# An antibody Fv against the helical face of profilin

The binder covers a mostly helical surface of profilin, an actin-binding protein. Helices from the two ends of the target's sequence, together with neighbouring loops, present a mixture of nonpolar and charged side chains.

Target sequence: MSHLQNLLLDALLGTKHVDSAALINIQEQTVCVASPGFNIMPTDVRTLVNGYAKNPLQARREGLYFKEKDYRCVRADESSLYAKNENGGVIIVKTHLYLIVATYNESMFPSVCVEATEKLGEYLRKKGN

Starting Fv: VH: QVQLVQSGAEVKKPGSSVKVSCKASGGTISFYGVHWVRQAPGQGLEYLGYILPFIDLTNYNEKFKGRVTITADKSTSTAYMELSSLRSEDTAVYYCARTGTYESEYSILYWGQGTMVTVSS VL: DVVMTQSPLSLPVTLGQPASISCRSSQSLVASNGDTLLYWFQQRPGQSPRRLIYKGSNRDSGVPDRFSGSGSGTDFTLKISRVEAEDVGVYYCMQMYQDSDTFGQGTKLEIK

Backbone model:
């Protein structure tokens, strides 16, 4: 657990273009690790796991509602969901075991946040996670 | 404990290039930013740029864009900084630095010992 | 393009007396999450820099409690409550708000 926490926080937050990040266990529907102040409620977890992770096309039509904010979908497929609004964005990447959730704000480069999150997903999938 | 060991001092002629290495032990660079900073004799610290090896992303101080190249070899846990078209004002100690972890605060924390590069005709 | 300005550039101090170093940024260093992205480094003679203070006011592990950082927005201060001989060196502030980090000019602390 401490290794995964360090990987998540260092690989994502270290870009300077990720505001908050978390790792959610899909089967358990629990938050494994999260950056400080990134409080993901159980209802958010269920929405991500049971809603958008299972039916990403719904996000294309409805957008993403997460932590009491609405985001417009930029893209969504089986492995990732990227959505944004006027103040920032959210990228959610699915692996075998986890959802990786990362946000950026208006002072950050969205492309760096999205690429880092997707590459972390690739890394975990290659490890069988 | 993470330790950064840099390559030895170099004497170079104007117009040539230098490549300084920075090897990590007691930890890795694969998931951490590696930054390069230089210090001319008697002067302050000057930022050159960084690499994020995890996503192969580099960012350079605009002053050095076109002359500086930062790379990393994850398999040997070694970062490199190459500065081309050297001038006498490039004479400086060149430092590599790795960021801390989440627990030790994420910003420049571990510094190499520095590599003196002297550019003289 | 954040400019970091330190004062004074030279600071002679009597042993045991307080010292205060100022750093000003050309724009606010407060991130949207409330963190102040301002850092202080010490460079003793002949040594690599050492991080003292992170996020404006937090001391790194192993840094004596006589060092403190304060300030907000654009104006920041590093204080040493009682200067000791080992505190001789150059002190730098650094911003991490922009993608290209920048340092202040440095403040050379000397014992009178």
């Amino acid at each position: 657990m401490s290794h995964l926490q360090n990987l998540l926080l260092d690989a994502l937050l270290g870009t300077k273009h990720v505001d908050s990040a978390a790792l959610i266990n899909i089967q358990e529907q629990t938050v494994c690790v999260a950056s400080p102040g990134f409080n993901i409620m159980p209802t958010d977890v269920r929405t991500l796991v049971n809603g958008y992770a299972k039916n990403p096309l719904q996000a294309r039509r409805e957008g993403l509602y997460f932590k009491e904010k609405d985001y417009r979908c930029v893209r969504a497929d089986e492995s990732s969901l990227y959505a944004k609004n006027e103040n920032g964005g959210v990228i959610i990447v699915k692996t075998h075991l986890y959802l990786i959730v990362a946000t950026y704000n208006e002072s950050m480069f969205p492309s760096v946040c999205v690429e880092a999150t997707e590459k972390l997903g690739e890394y975990l999938r290659k490890k069988g996670n | 404990q993470v330790q950064l060991v840099q390559s030895g001092a170099e004497v170079k002629k104007p117009g040539s290039s230098v490549k300084v290495s920075c090897k990590a032990s007691g930890g890795t660079i694969s998931f951490y930013g590696v930054h390069w900073v230089r210090q001319a004799p008697g002067q302050g610290l000057e930022y050159l740029g960084y690499i994020l090896p995890f996503i192969d992303l580099t960012n350079y101080n605009e002053k050095f864009k076109g002359r500086v190249t930062i790379t990393a070899d994850k398999s040997t846990s070694t970062a490199y900084m190459e500065l081309s078209s050297l001038r006498s004002e490039d004479t400086a100690v060149y430092y590599c630095a790795r960021t801390g972890t989440y627990e030790s605060e994420y910003s420049i924390l571990y510094w190499g010992q520095g590599t003196m590069v002297t550019v003289s005709s | 393009d954040v400019v970091m300005t330190q004062s004074p550039l030279s600071l002679p101090v009597t042993l045991g007396q307080p010292a205060s170093i100022s750093c000003r940024s050309s724009q606010s260093l407060v991130a949207s999450n409330g963190d102040t992205l301002l850092y202080w480094f010490q460079q003793r003679p002949g040594q690599s820099p050492r991080r003292l203070i992170y996020k404006g006011s937090n001391r790194d592990s192993g840094v004596p409690d006589r060092f403190s950082g304060s300030g907000s927005g654009t104006d920041f201060t590093l204080k040493i409550s009682r200067v000791e001989a080992e505190d001789v060196g150059v002190y730098y502030c650094m911003q991490m708000y922009q993608d290209s980090d920048t340092f202040g000019q440095g403040t050379k602390l000397e014992i009178k």

Residues are numbered sequentially along each chain, not by an antibody convention. All structures and outcomes described here are computed predictions, and none is a laboratory measurement. Each mutant is made from the running best, initially the starting Fv, and compared with it.

## Around the N-terminal helix

The first replacement, heavy-chain tyrosine 32 to asparagine, is inferior by the score. In CDR-H1, Tyr32 both lies against target Asp10 and hydrogen-bonds to it. Asparagine can also donate a hydrogen bond, but probably lacks the reach and broad surface to do both jobs. The mutant has no reliable pose in which to check this.

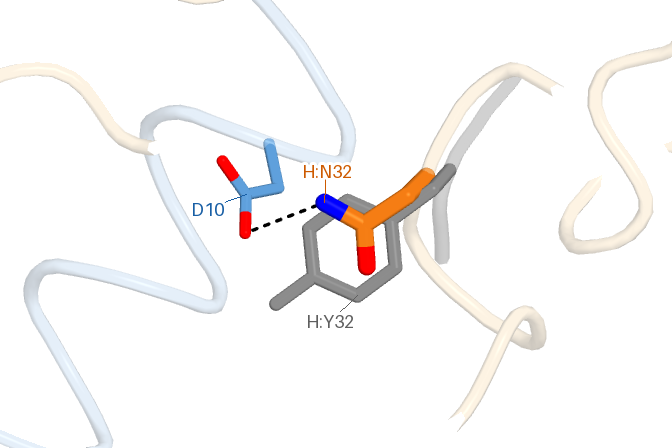
Heavy-chain tyrosine 32 to asparagine beside target Asp10, with the old side chain gray, the new one orange and target residues blue. The close-ups each come from a single predicted structure, whose polar contacts are dashed; the text follows the consensus of the predictions, so the two can differ.

Changing heavy-chain tyrosine 102 to lysine has a negative predicted effect. This CDR-H3 tyrosine rests on target Leu9 and Pro36, while its backbone hydrogen-bonds to target Asp10. The lysine's placement is uncertain, but a flexible, charged side chain is plausibly a poor substitute for a ring on this nonpolar patch.

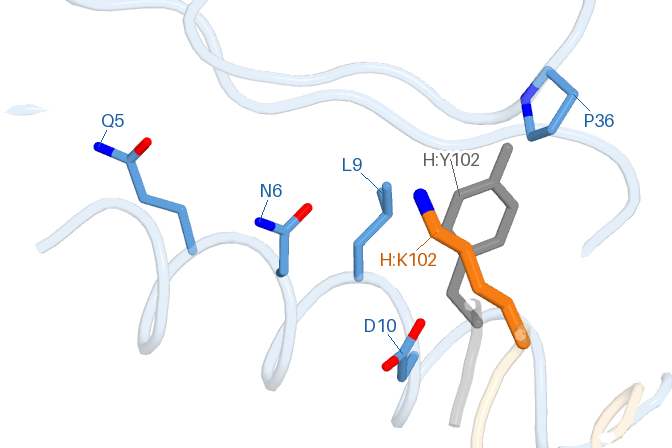
Heavy-chain tyrosine 102 to lysine, with target Leu9, Asp10 and Pro36.

With heavy-chain phenylalanine 31 to methionine, the Fv is predicted to bind more weakly. Phe31, in CDR-H1, touches target Leu7 and Tyr123, spanning the two helices. Methionine preserves the nonpolar character, so the ring's shape may matter, although the mutant cannot be positioned with confidence.

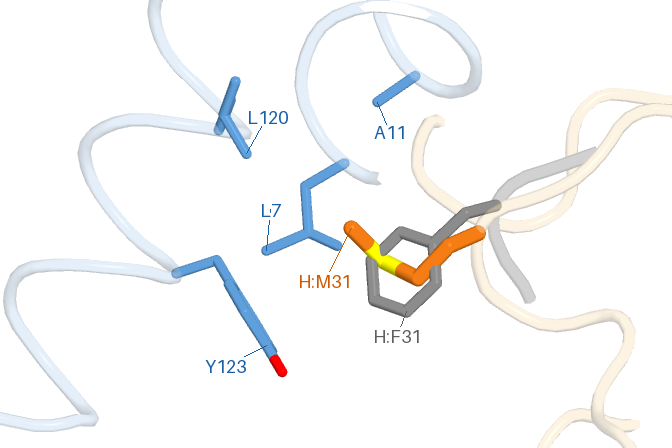
Heavy-chain phenylalanine 31 to methionine, with target Leu7, Ala11, Leu120 and Tyr123.

## The borders at CDR-L1 and CDR-H1

Light-chain asparagine 33 to tryptophan is far inferior by the score. The CDR-L1 asparagine only grazes target Asp19, so little direct contact is at stake. The bulky indole may simply not fit, though no dependable model of the mutant complex confirms this.

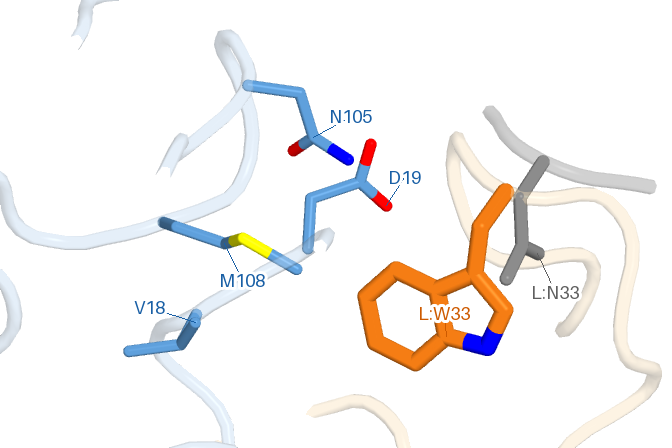
Light-chain asparagine 33 to tryptophan, overlaid on the earlier design's pose, with target Val18, Asp19, Asn105 and Met108.

For heavy-chain phenylalanine 31 to histidine, the predicted effect is strongly negative. The new contacts are unresolved, but histidine is smaller and more polar than the ring that meets target Leu7 and Tyr123. Taken with the methionine mutant, this suggests a site that prefers a side chain both aromatic and hydrophobic.

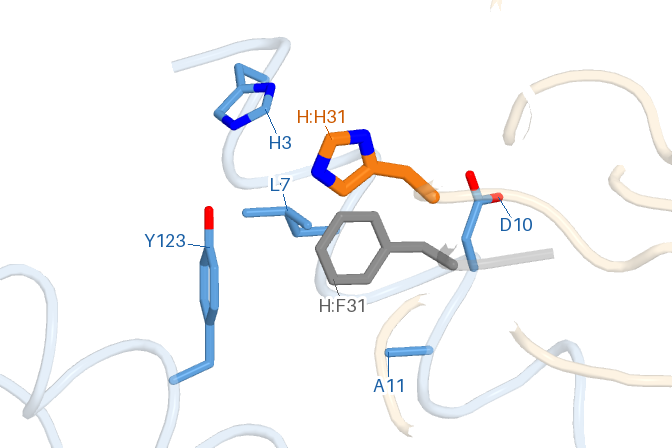
Heavy-chain phenylalanine 31 to histidine, with target Leu7, Asp10, Ala11 and Tyr123.

Heavy-chain serine 30 to leucine is superior by the score, and this mutant becomes the running best. The serine has no consistent contact with profilin, whereas leucine just reaches target Tyr123. A little extra nonpolar cover for that ring may help, although so light a touch is an incomplete explanation.

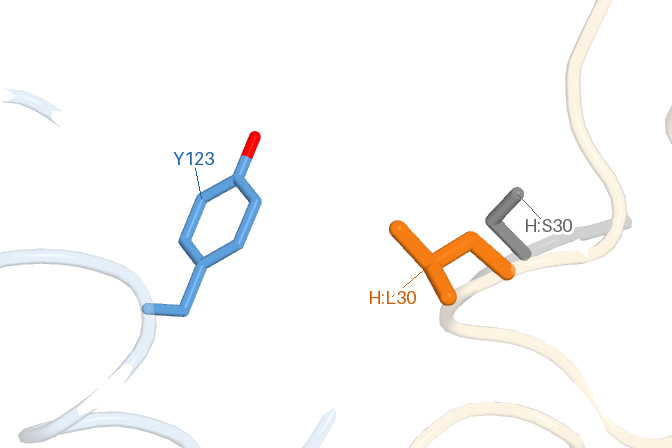
Heavy-chain serine 30 to leucine beside target Tyr123.

## CDR-H3 and CDR-H2 across the helices

The mutant carrying heavy-chain tyrosine 102 to serine is predicted to bind much more weakly. In the running best, the ring lies against target Leu13 and Pro36, and the backbone bonds to target Asp10. No trustworthy pose emerges for the mutant, but serine is presumably too small to cover the same patch.

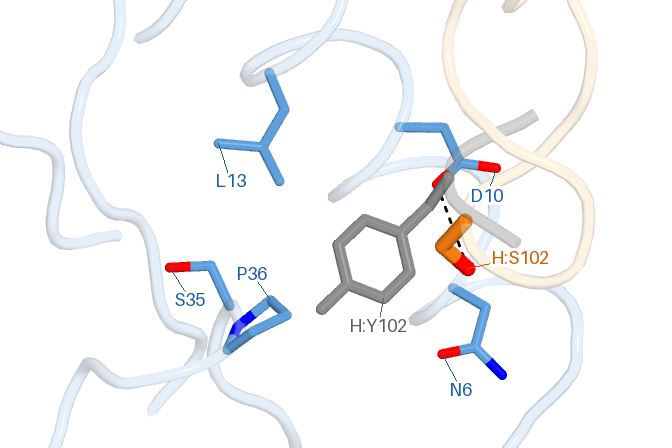
Heavy-chain tyrosine 102 to serine, with target Asp10, Leu13 and Pro36.

Heavy-chain isoleucine 55 to tyrosine is about level by the score and is not kept. From CDR-H2, isoleucine contacts target Glu115, Ala116 and Lys119 on the C-terminal helix. Tyrosine retains the last two, adds target Ala11 and Thr15, and hydrogen-bonds to the Ala11 backbone. The new interactions appear only to balance what is given up.

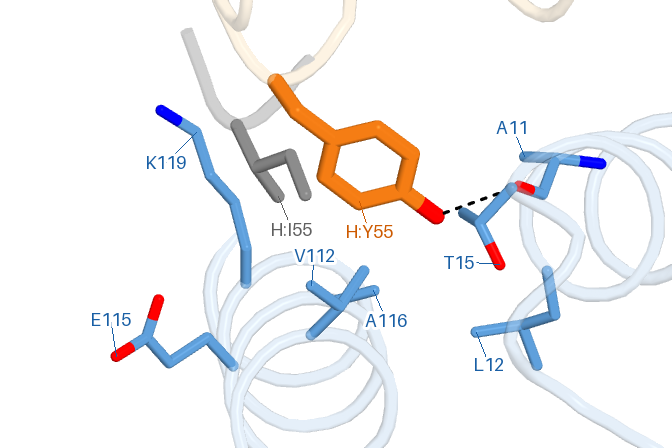
Heavy-chain isoleucine 55 to tyrosine, with target Ala11, Thr15, Glu115, Ala116 and Lys119.

The predicted effect of heavy-chain threonine 101 to proline is negative. Either residue merely brushes target Asp10, but elsewhere heavy-chain Tyr32 loses its hydrogen bond to that aspartate, and light-chain Met96 loses contact with target Lys16. Proline restricts the backbone and may shift CDR-H3 enough to disturb its neighbours.

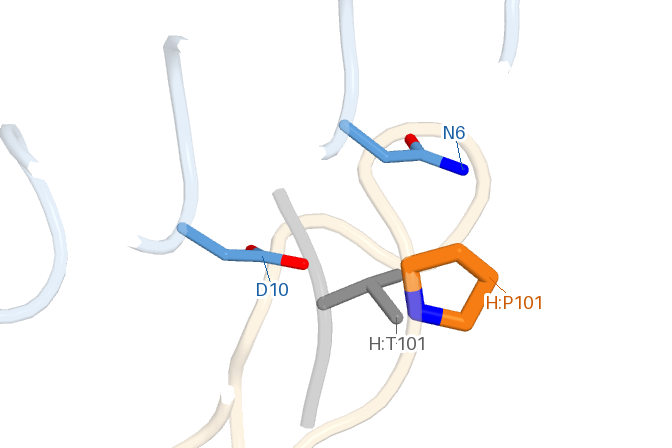
Heavy-chain threonine 101 to proline, with target Asn6 and Asp10.

Heavy-chain phenylalanine 54 to tryptophan has an essentially neutral predicted effect, so phenylalanine stays. It sits among target Ala11, Lys119, Leu120 and Tyr123, whereas tryptophan meets Ala11 and Thr15 and hydrogen-bonds to the Ala11 backbone. Heavy-chain Leu30 and Thr101 settle against target Tyr123 and Asp10, respectively, while light-chain Met96 leaves target Lys16. These gains and losses seem to cancel.

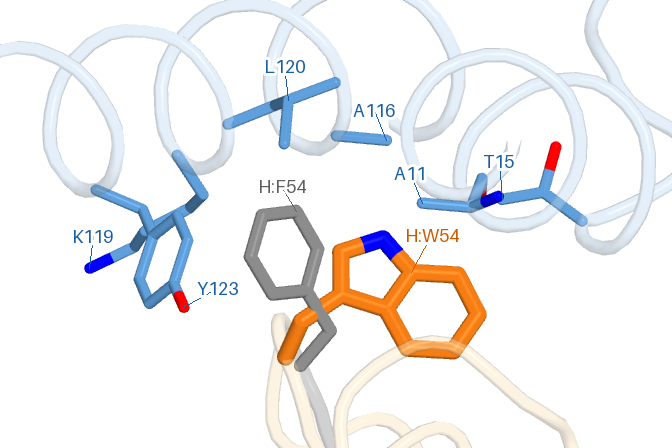
Heavy-chain phenylalanine 54 to tryptophan, with target Ala11, Thr15, Lys119, Leu120 and Tyr123.

## CDR-L3 and CDR-H3, from helix to loop

With light-chain methionine 96 to aspartate, the Fv is predicted to bind much more tightly. Methionine, in CDR-L3, offers target Lys16 only packing, whereas aspartate forms a salt bridge with it. Charge complementarity is the likely reason for the gain. The replacement joins heavy-chain Leu30 in the running best.

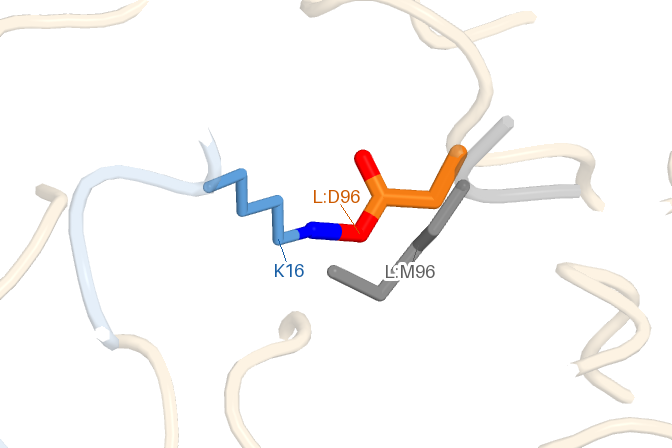
Light-chain methionine 96 to aspartate beside target Lys16.

Heavy-chain tyrosine 102 to histidine proves far inferior by the score. Histidine keeps the contact with target Leu9 and the backbone bond to target Asp10, and adds a side-chain bond to that aspartate, but no longer reaches target Pro36. Nearby, heavy-chain Tyr106 gains contact with Leu9 yet loses its hydrogen bonding to Asp10. Like the lysine and serine mutants, this suggests that the full tyrosine ring matters, perhaps also for positioning the loop.

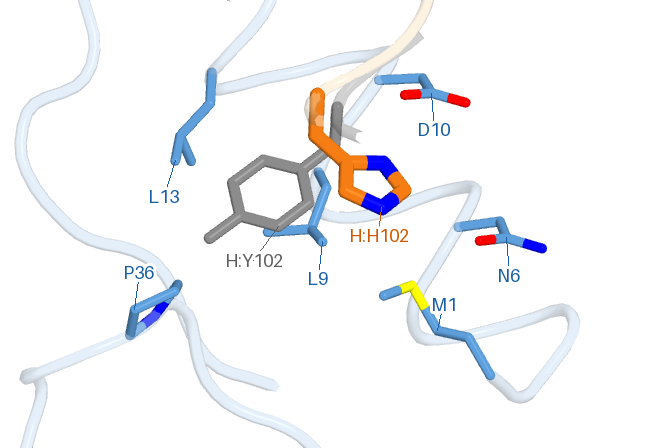
Heavy-chain tyrosine 102 to histidine, with target Leu9, Asp10, Leu13 and Pro36.

Changing heavy-chain glutamate 105 to glycine has a negative predicted effect. The glutamate has no stable target partner, and glycine only skims target Lys16. Heavy-chain Tyr32 and Thr101 gain packing against target Leu7 and Asp10, respectively, but heavy-chain Ile55 leaves target Glu115, and heavy-chain Tyr106 loses its bond to the Asp10 backbone. Glycine's flexibility may loosen CDR-H3.

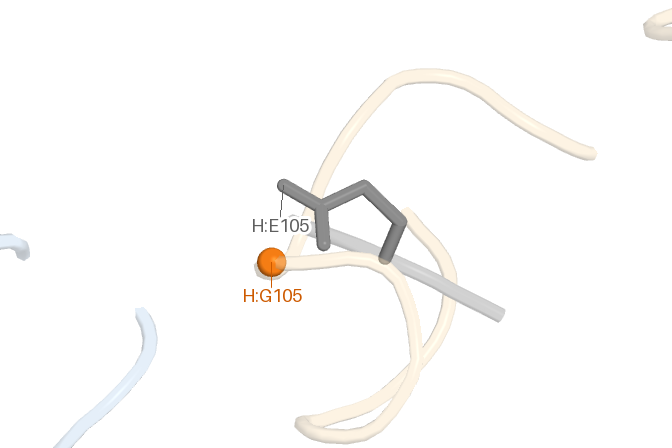
Heavy-chain glutamate 105 to glycine, with no target residue near enough to draw.

Light-chain serine 100 to leucine gives a mutant predicted to bind more weakly. Neither side chain steadily engages profilin, but adjacent light-chain Asp99 loses its hydrogen bond to target His17. The cost is probably indirect, arising from the shape of CDR-L3.

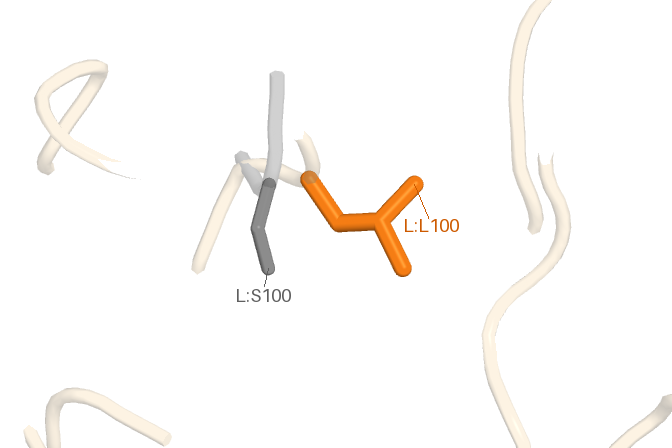
Light-chain serine 100 to leucine, with no target residue within drawing range.

For light-chain aspartate 99 to tyrosine, the predicted effect is positive, and the replacement is carried forward. Aspartate's hydrogen bond to target His17 gives way to one from tyrosine to the backbone of target Gly14, and the ring lies against target Lys16. Light-chain Gln98 also comes to rest on Lys16 and His17. An aromatic ring suits the hydrocarbon stem of lysine, and fuller coverage of this loop plausibly explains the gain.

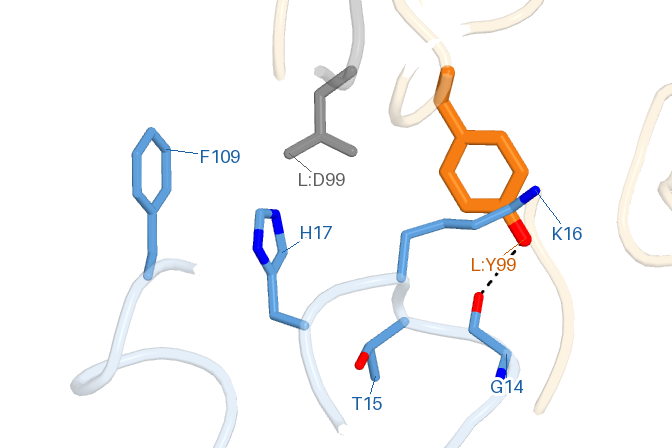
Light-chain aspartate 99 to tyrosine, with target Gly14, Lys16 and His17.

## The C-terminal helix

Heavy-chain isoleucine 55 to glutamine is far inferior by the score. Where isoleucine lies against target Glu115, Ala116 and Lys119, glutamine lies against Thr15 and Ala116. It hydrogen-bonds to the target Ala11 backbone and, through its own backbone, to Lys119. Light-chain Ser32 gains a bond to target Asn105, but light-chain Gln98 loses its hold on target Lys16, His17 and the Ser107 backbone. Since tyrosine is tolerated here, hydrophobic bulk seems to count for more than added hydrogen bonds.

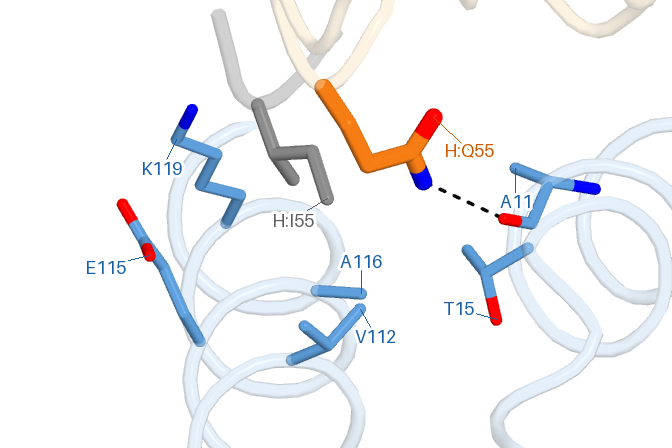
Heavy-chain isoleucine 55 to glutamine, with target Ala11, Thr15, Glu115, Ala116 and Lys119.

## The whole interface

The best design overall combines heavy-chain serine 30 to leucine, light-chain methionine 96 to aspartate and light-chain aspartate 99 to tyrosine. It is far superior to the start by the score, and its interface is modelled with confidence.

Final Fv: VH: QVQLVQSGAEVKKPGSSVKVSCKASGGTILFYGVHWVRQAPGQGLEYLGYILPFIDLTNYNEKFKGRVTITADKSTSTAYMELSSLRSEDTAVYYCARTGTYESEYSILYWGQGTMVTVSS VL: DVVMTQSPLSLPVTLGQPASISCRSSQSLVASNGDTLLYWFQQRPGQSPRRLIYKGSNRDSGVPDRFSGSGSGTDFTLKISRVEAEDVGVYYCMQDYQYSDTFGQGTKLEIK

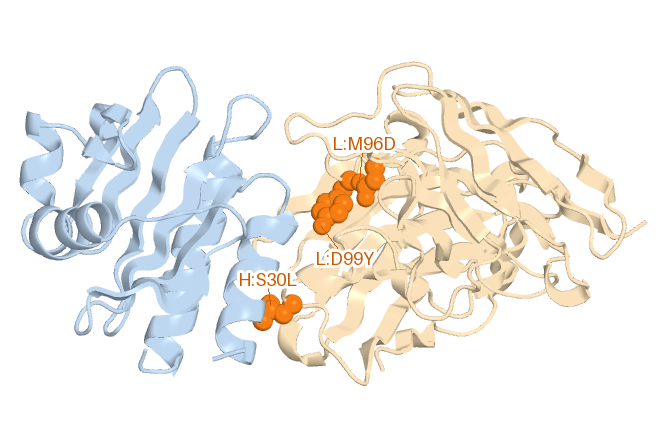
The final complex, with profilin pale blue, the Fv pale orange and the side chains that differ from the start as orange spheres.

On profilin's helices, the predictions favor aromatic and hydrophobic side chains. Heavy-chain Phe31 spans target Leu7 and Tyr123, heavy-chain Tyr102 covers target Leu9 and Pro36, and heavy-chain Tyr32 and Tyr106 hydrogen-bond to target Asp10. Heavy-chain Phe54 and Ile55 cover the C-terminal helix, where tryptophan and tyrosine, respectively, are tolerated without gain. At the edge, heavy-chain position 30 does better with leucine than serine.

Around target Lys16, the predictions favor aspartate at light-chain position 96 and tyrosine at 99, supported by light-chain Gln98. The Asp96 salt bridge appears when that residue is introduced, although it is not among the final model's steady contacts.

The predictions disfavor smaller or nonaromatic residues at heavy-chain positions 31, 32 and 102, glutamine at heavy-chain 55 and tryptophan at light-chain 33. They also argue against proline at heavy-chain 101, glycine at heavy-chain 105 and leucine at light-chain 100, positions that scarcely meet the target but appear to support the residues that do.